# Tuning a nanobody against a DUF1934 protein

The surface this nanobody covers is mostly β-strand, rich in methionine, isoleucine and aromatic side chains, with adjoining loops that add both hydrophobic and acidic residues. It belongs to a DUF1934 domain-containing protein from Erysipelotrichaceae.

Target sequence: MKRHVQLIELASNKKTFDKEAEVHAVGKAGLEIIMENPEAAGREIWKIFEDSALIDSLYENSIRMIIRKGHPLRMLIRTEFGDMEMEADLIRYECIHQNHQTRAILEYSIPESDEIIGFELKIL

Starting nanobody: QLQLVESGGGLVQAGGSLRLSCTASGSTYLMGWFRQGPGKEREFVAYIFVIGGTIYYADSVKGRFTISRDNAKNTLYLQMNSLKSEDTAVYYCAAPGYSPFNRRVWGKGTRVTVSS

The two are predicted to dock like this:
Amino acid sequence: MKRHVQLIELASNKKTFDKEAEVHAVGKAGLEIIMENPEAAGREIWKIFEDSALIDSLYENSIRMIIRKGHPLRMLIRTEFGDMEMEADLIRYECIHQNHQTRAILEYSIPESDEIIGFELKIL
Amino acid sequence: QLQLVESGGGLVQAGGSLRLSCTASGSTYLMGWFRQGPGKEREFVAYIFVIGGTIYYADSVKGRFTISRDNAKNTLYLQMNSLKSEDTAVYYCAAPGYSPFNRRVWGKGTRVTVSS
């Protein structure tokens, strides 16, 4: 079913997505969110659970992020010139359901970089 | 947000050389050069993987162009030798990010003109 979804970049407070998206139940307590990007041939598919998540960013290159609380964030990267796998430092993952709304928070850092990348997903 | 700034373009005679630079202000796993000649579509020139350093060139520049990177400065280079008039183009640096919705980011470009 379609629900209003916001994706907010934490460092800038920019809304990178703020419109209707397909939201589906997955398993007992998981949600799948499909965010289409009409400006580029690509989409985001987020599967979020209480202590884990699977995020597919499907564009010219694709990145699959495998998130488990207490573990390094795994990234599987596919490009037209080859594939690679790497780990990032998972700083924070939370998934909170309250008042028929859902908030998911993800923060991570790239090895050998001071950069922290963070996002908040809201399902309203 | 990942930003890319190119420099080093200019006018050069056929057979000459130029070195382009591109500095990135963020993390990426892949950096590359594309170019767009007059009346043409943007085309791939060269890529380098940030991790592992694997390099790939378009056939039209192989043996003449060399891509490299300075990790400490987060700077990509393109050494262009034996330049031909067909190499005349605006050269763009491109890189993807690690963020959701973070597509390939493009610099503003630097113009290279190869005269006969």

Nothing here is measured: both the structures and the outcomes come from a prediction model. Numbering runs sequentially along each chain, without an antibody scheme. Each variant makes one change to the parent, meaning the best design so far.

## 1. F to R at position 101

For F to R at position 101, the model expects binding to fall. In the parent, this CDR3 phenylalanine lies against target L7, F17, M35, N37 and E44, and its backbone hydrogen-bonds to E44. The arginine variant has no reliable predicted placement, so lost aromatic packing is only a plausible explanation. The parent stays.

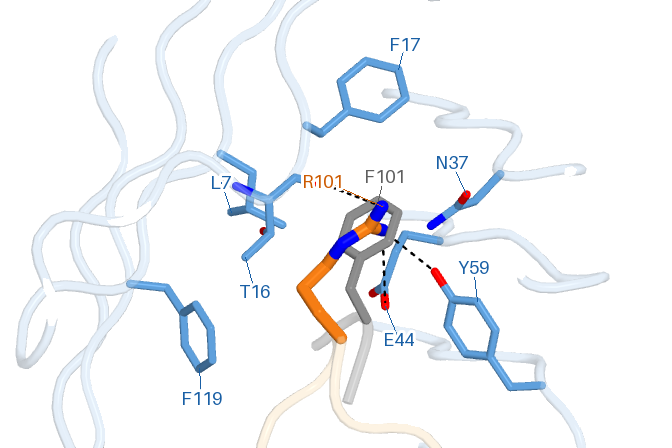
F to R at position 101, with the old side chain gray, the new one orange, and target residues including F17, N37 and E44 blue. Here and below, any dashes link polar atoms that lie close in one sampled model; the discussion ignores those that don't recur across predictions.

## 2. S to D at position 27

Applied to the parent, S to D at position 27 is predicted to be binding-neutral. The CDR1 serine touches target I110 and hydrogen-bonds to S113 and E115. Aspartate keeps only the S113 bond and puts a negative charge near E115. That looks costly, so the contacts don't explain the tie. Serine is retained.

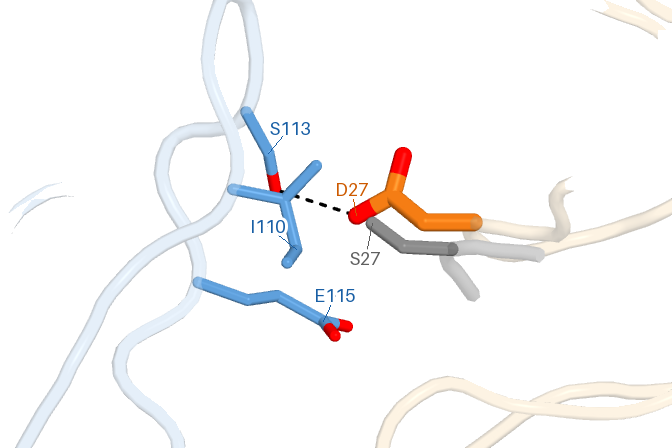
S to D at position 27, with target I110, S113 and E115.

## 3. Y to V at position 56

Per the model, binding after Y to V at position 56 moves neither up nor down. The tyrosine, at the far end of CDR2, rests against target F81, which the shorter valine hardly reaches. Binder F44, Y47 and F49 also surround that ring and may cover for the loss. The change is not kept.

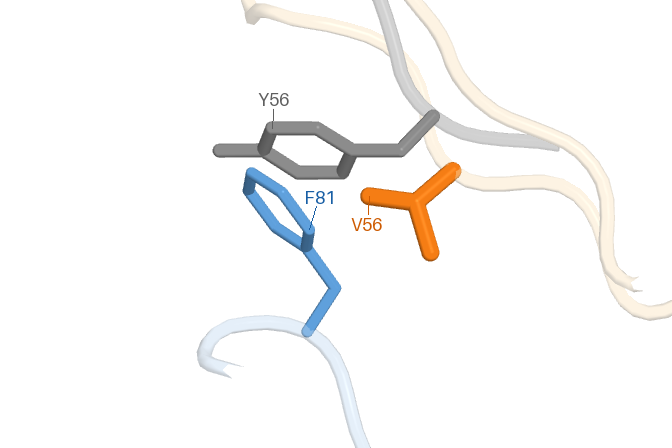
Y to V at position 56, with target F81.

## 4. Y to F at position 47

With Y to F at position 47, predicted affinity stays about level with the parent. This residue sits in the strand leading into CDR2, and either ring packs against target F81. The hydroxyl therefore seems dispensable, but removing it gains nothing, and tyrosine remains.

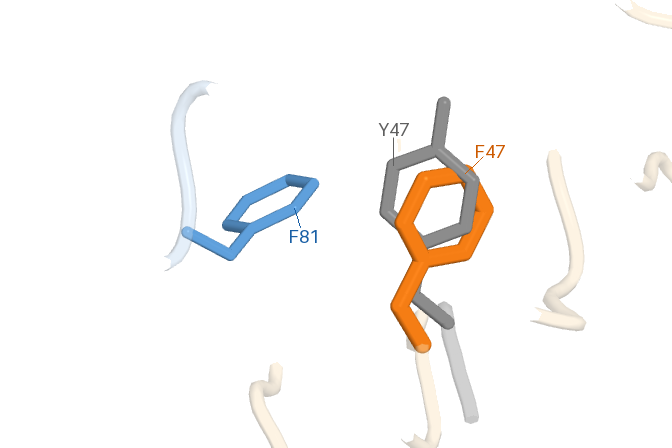
Y to F at position 47, beside target F81.

## 5. R to I at position 103

Let's talk about R to I at position 103. It is predicted to help binding. Both side chains reach from CDR3 to target A40 and Y59, so the partners are unchanged. A compact hydrophobic group may suit an alanine and a tyrosine ring better than a flexible, charged one does. This variant becomes the parent.

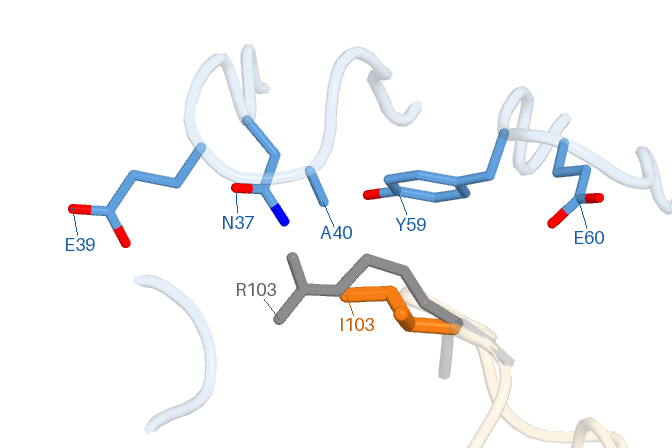
R to I at position 103, with target residues including A40 and Y59.

## 6. P to N at position 100

For P to N at position 100, the model expects binding to fall sharply. The CDR3 proline nestles against target W46, M65 and F119, while the asparagine variant yields no trustworthy complex. A polar amide probably fits this greasy patch poorly, and the loop also loses proline's backbone constraint. Proline stays.

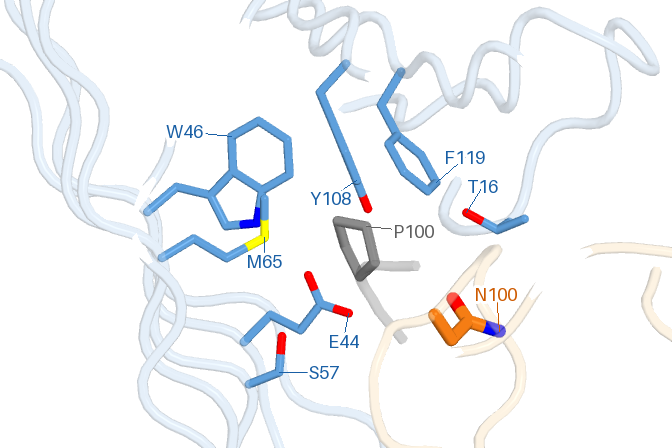
P to N at position 100, with target residues including W46, M65 and F119.

## 7. Y to W at position 56

Applied to the parent, Y to W at position 56 comes out neutral for modelled binding. Tryptophan still lies against target F81 but gives up the tyrosine's hydrogen bond to that residue's backbone, and binder F49 loses contact with target M84. The bigger ring offers no net advantage and is not adopted.

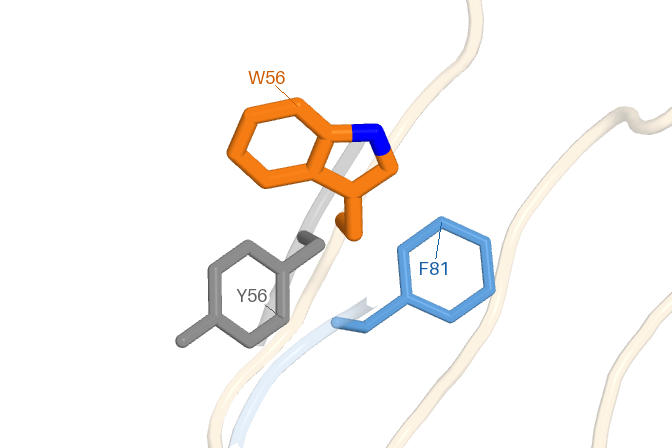
Y to W at position 56, next to target F81.

## 8. N to F at position 102

Per the model, N to F at position 102 leaves binding about where it is. The CDR3 asparagine contacts target I63, whereas phenylalanine spreads over N61, S62, I63 and I77. Binder Y29 gains packing too, but its hydrogen bond to target N61 disappears, as do those from binder S27 to target E115. The gains and losses may cancel, and asparagine stays.

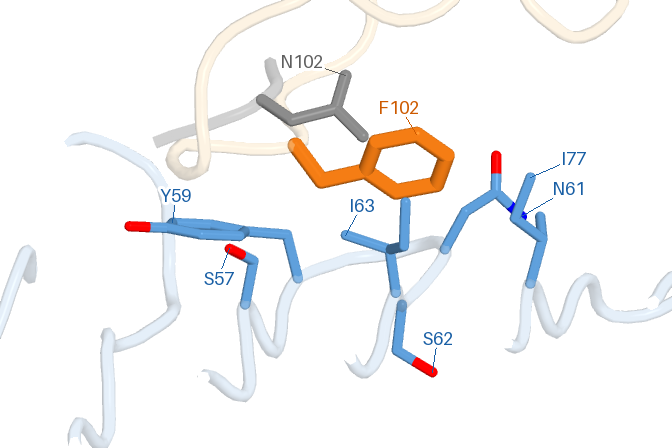
N to F at position 102, with target residues including N61, S62, I63 and I77.

## 9. Y to M at position 29

With Y to M at position 29, predicted affinity sinks far below the parent's. This CDR1 tyrosine hydrogen-bonds to target N61 while packing against I63 and I77. Methionine is hydrophobic but has neither ring nor hydroxyl, which may be why the model cannot place the variant with confidence. The parent is unchanged.

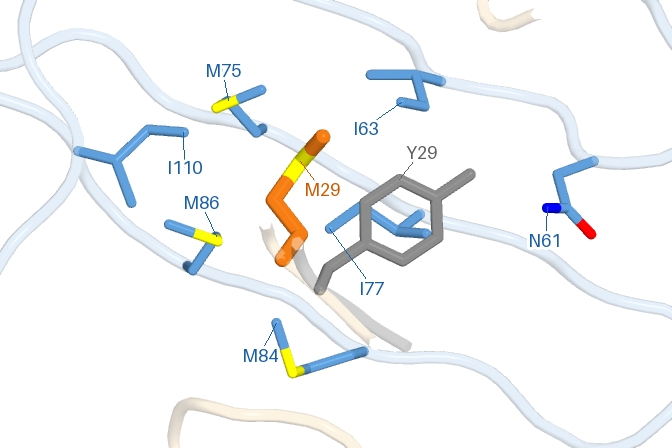
Y to M at position 29, with target residues including N61, I63 and I77.

## 10. P to V at position 100

Consider P to V at position 100. It is expected to hurt binding. Valine keeps target W46 and F119 and trades M65 for L7. Farther away, binder L30, F49 and Y56 lose interactions with target T79 or F81. Hydrophobicity alone seems insufficient, perhaps because proline's shape helps seat the whole nanobody. Proline is kept.

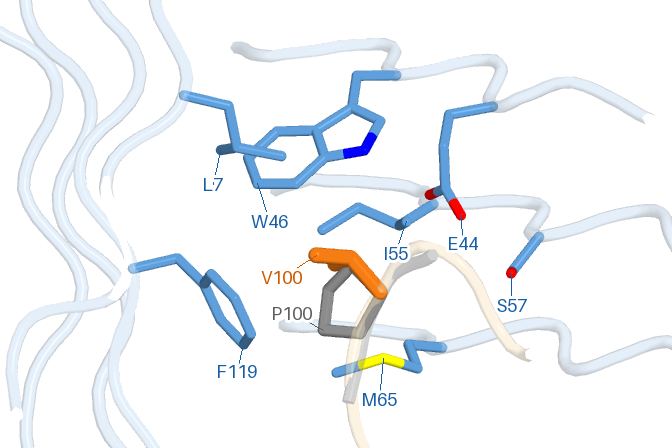
P to V at position 100, with target residues including L7, W46, M65 and F119.

## 11. F to R at position 101

For F to R at position 101, now on the parent carrying I103, the model expects binding to rise. Arginine leaves the phenylalanine's partners and lies against target F119. Neighboring contacts rearrange, with binder Y98 gaining target I117 and binder S99 switching from target F119 to M65.

This variant differs from variant 1 only at position 103, so the effect depends on that neighbor. Perhaps the loop accommodates R101 once the nearby charge of R103 is gone. This is the new parent.

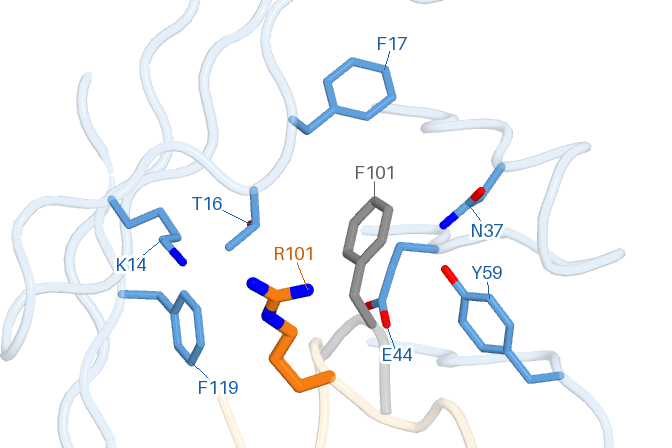
F to R at position 101, with target residues including T16, E44 and F119.

## 12. G to N at position 26

Applied to the parent, G to N at position 26 disfavors predicted binding. The CDR1 glycine only grazes target E115, while asparagine packs against it and adds a hydrogen bond. However, binder Y29, F49 and P100 lose packing with target N61, F81 and L7, respectively. The local gain may come at the expense of the wider fit, and glycine stays.

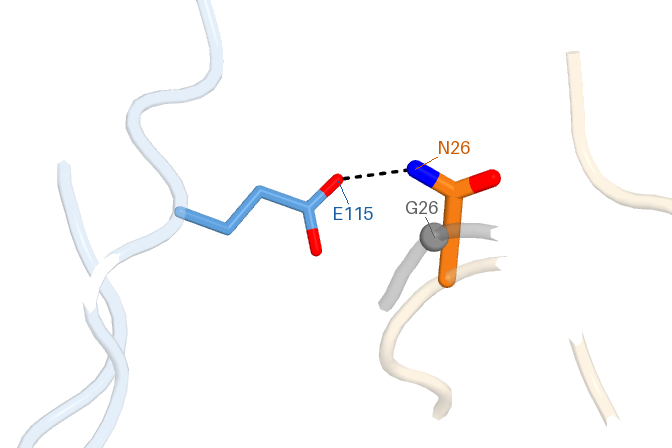
G to N at position 26, with target E115.

## 13. Y to A at position 29

Per the model, binding after Y to A at position 29 moves steeply downward. A methyl group cannot reproduce the tyrosine's hydrogen bond to target N61 or its reach across I63 and I77, and no dependable binding arrangement emerges. Together with the methionine result, this suggests a need for the ring, the hydroxyl or both. Tyrosine remains.

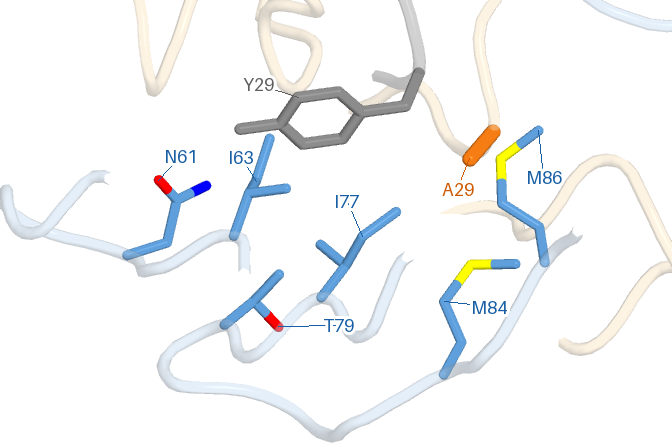
Y to A at position 29, with target residues including N61, I63 and I77.

## 14. L to V at position 30

With L to V at position 30, predicted affinity drops below the parent's. The CDR1 leucine brushes target N61 and T79, and valine brushes only N61. Binder R104 gains packing with target E60, but binder P100 loses target L7 and binder N102 loses a hydrogen bond to the backbone of target S57. The cost may thus be indirect. Leucine is retained.

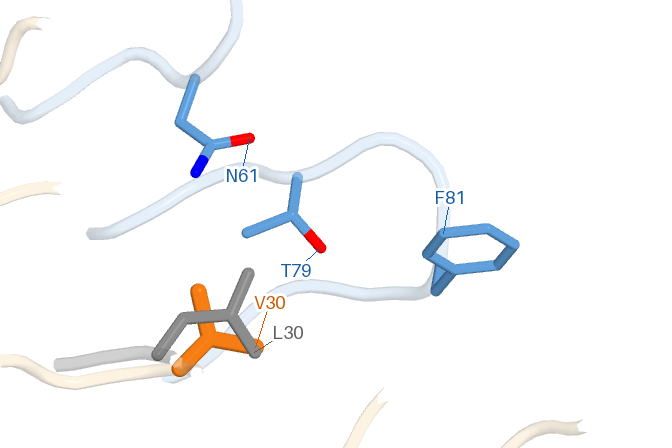
L to V at position 30, with target N61, T79 and F81.

## 15. R to E at position 104

Let's look at R to E at position 104. It is predicted to hurt binding badly. The CDR3 arginine forms a salt bridge with target E60. Glutamate puts two negative charges together instead, and the nanobody shifts on the target. Trading attraction for repulsion is the likely cause, and arginine stays.

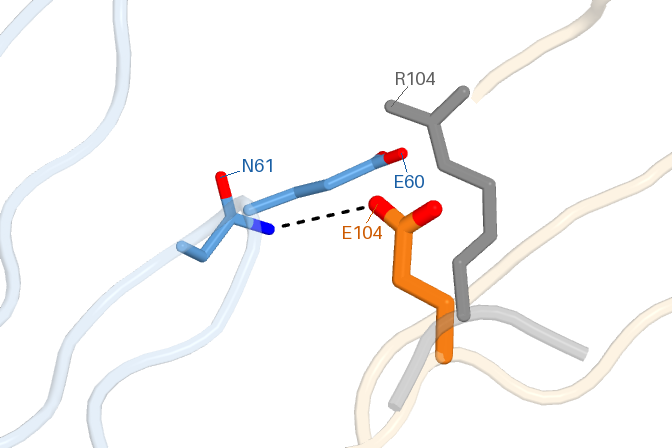
R to E at position 104, with target E60 and N61.

## 16. G to W at position 97

For G to W at position 97, the model expects a large fall in binding. The CDR3 glycine scarcely meets target I63, while tryptophan reaches E9 and F119. Binder residues 98 to 100 gain some contacts and lose others, which does not clearly account for so large a drop. The loop may need glycine's small size or flexibility. The change is dropped.

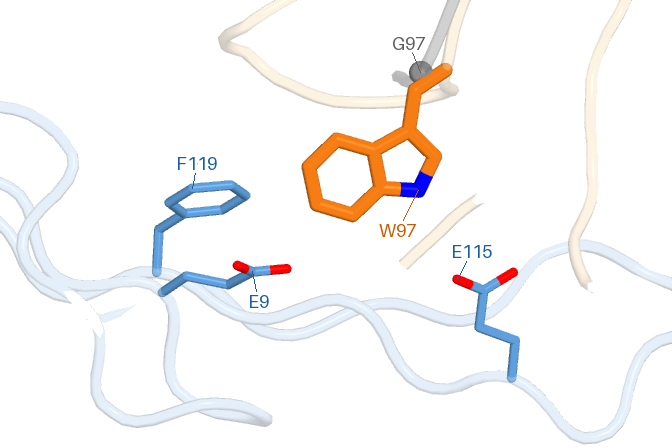
G to W at position 97, with target E9, E115 and F119.

## 17. P to H at position 96

Applied to the parent, P to H at position 96 favors predicted binding. Near the start of CDR3, proline makes only glancing contact with target N61, whereas histidine hydrogen-bonds to it. The backbones of binder Y98 and P100 also gain hydrogen bonds to target Y108 and S57, respectively, though some packing is lost elsewhere. Both the new polar contact and a reseated loop may contribute. The change is kept.

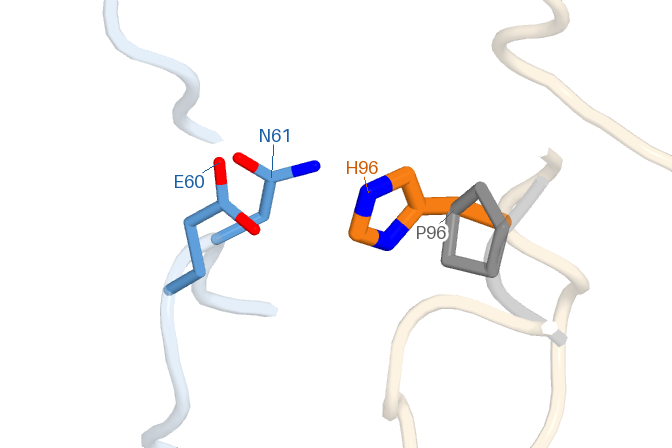
P to H at position 96, with target E60 and N61.

## What this target wants from a binder

The best design is variant 17, combining R to I at position 103, F to R at position 101 and P to H at position 96. Its predicted binding is far better than the starting nanobody's, and its interface is confidently modelled.

Final sequence: QLQLVESGGGLVQAGGSLRLSCTASGSTYLMGWFRQGPGKEREFVAYIFVIGGTIYYADSVKGRFTISRDNAKNTLYLQMNSLKSEDTAVYYCAAHGYSPRNIRVWGKGTRVTVSS

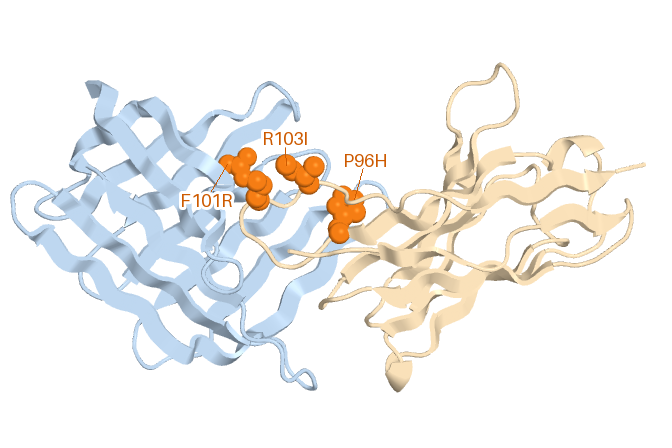
The final complex, with the target pale blue, the binder pale orange and side chains that differ from the start as orange spheres.

The predictions favor an interface built on binder Y29, P100 and R104: a tyrosine spanning target N61, I63 and I77, a proline against target W46, M65 and F119, and a positive charge facing target E60. They also favor a hydrogen-bonding histidine at binder position 96 and a hydrophobic isoleucine at 103. With that isoleucine present, arginine is preferred at 101, and in the final model it forms a salt bridge with target E44.

Binder F49 and Y98 provide broad aromatic packing, although neither is varied here. Binder positions 27, 47, 56 and 102 tolerate the changes tried without benefiting. The predictions argue against replacing Y29 or P100, reversing the charge at 104, shortening L30, or adding bulk at G26 or G97, even when the larger side chain makes new contacts.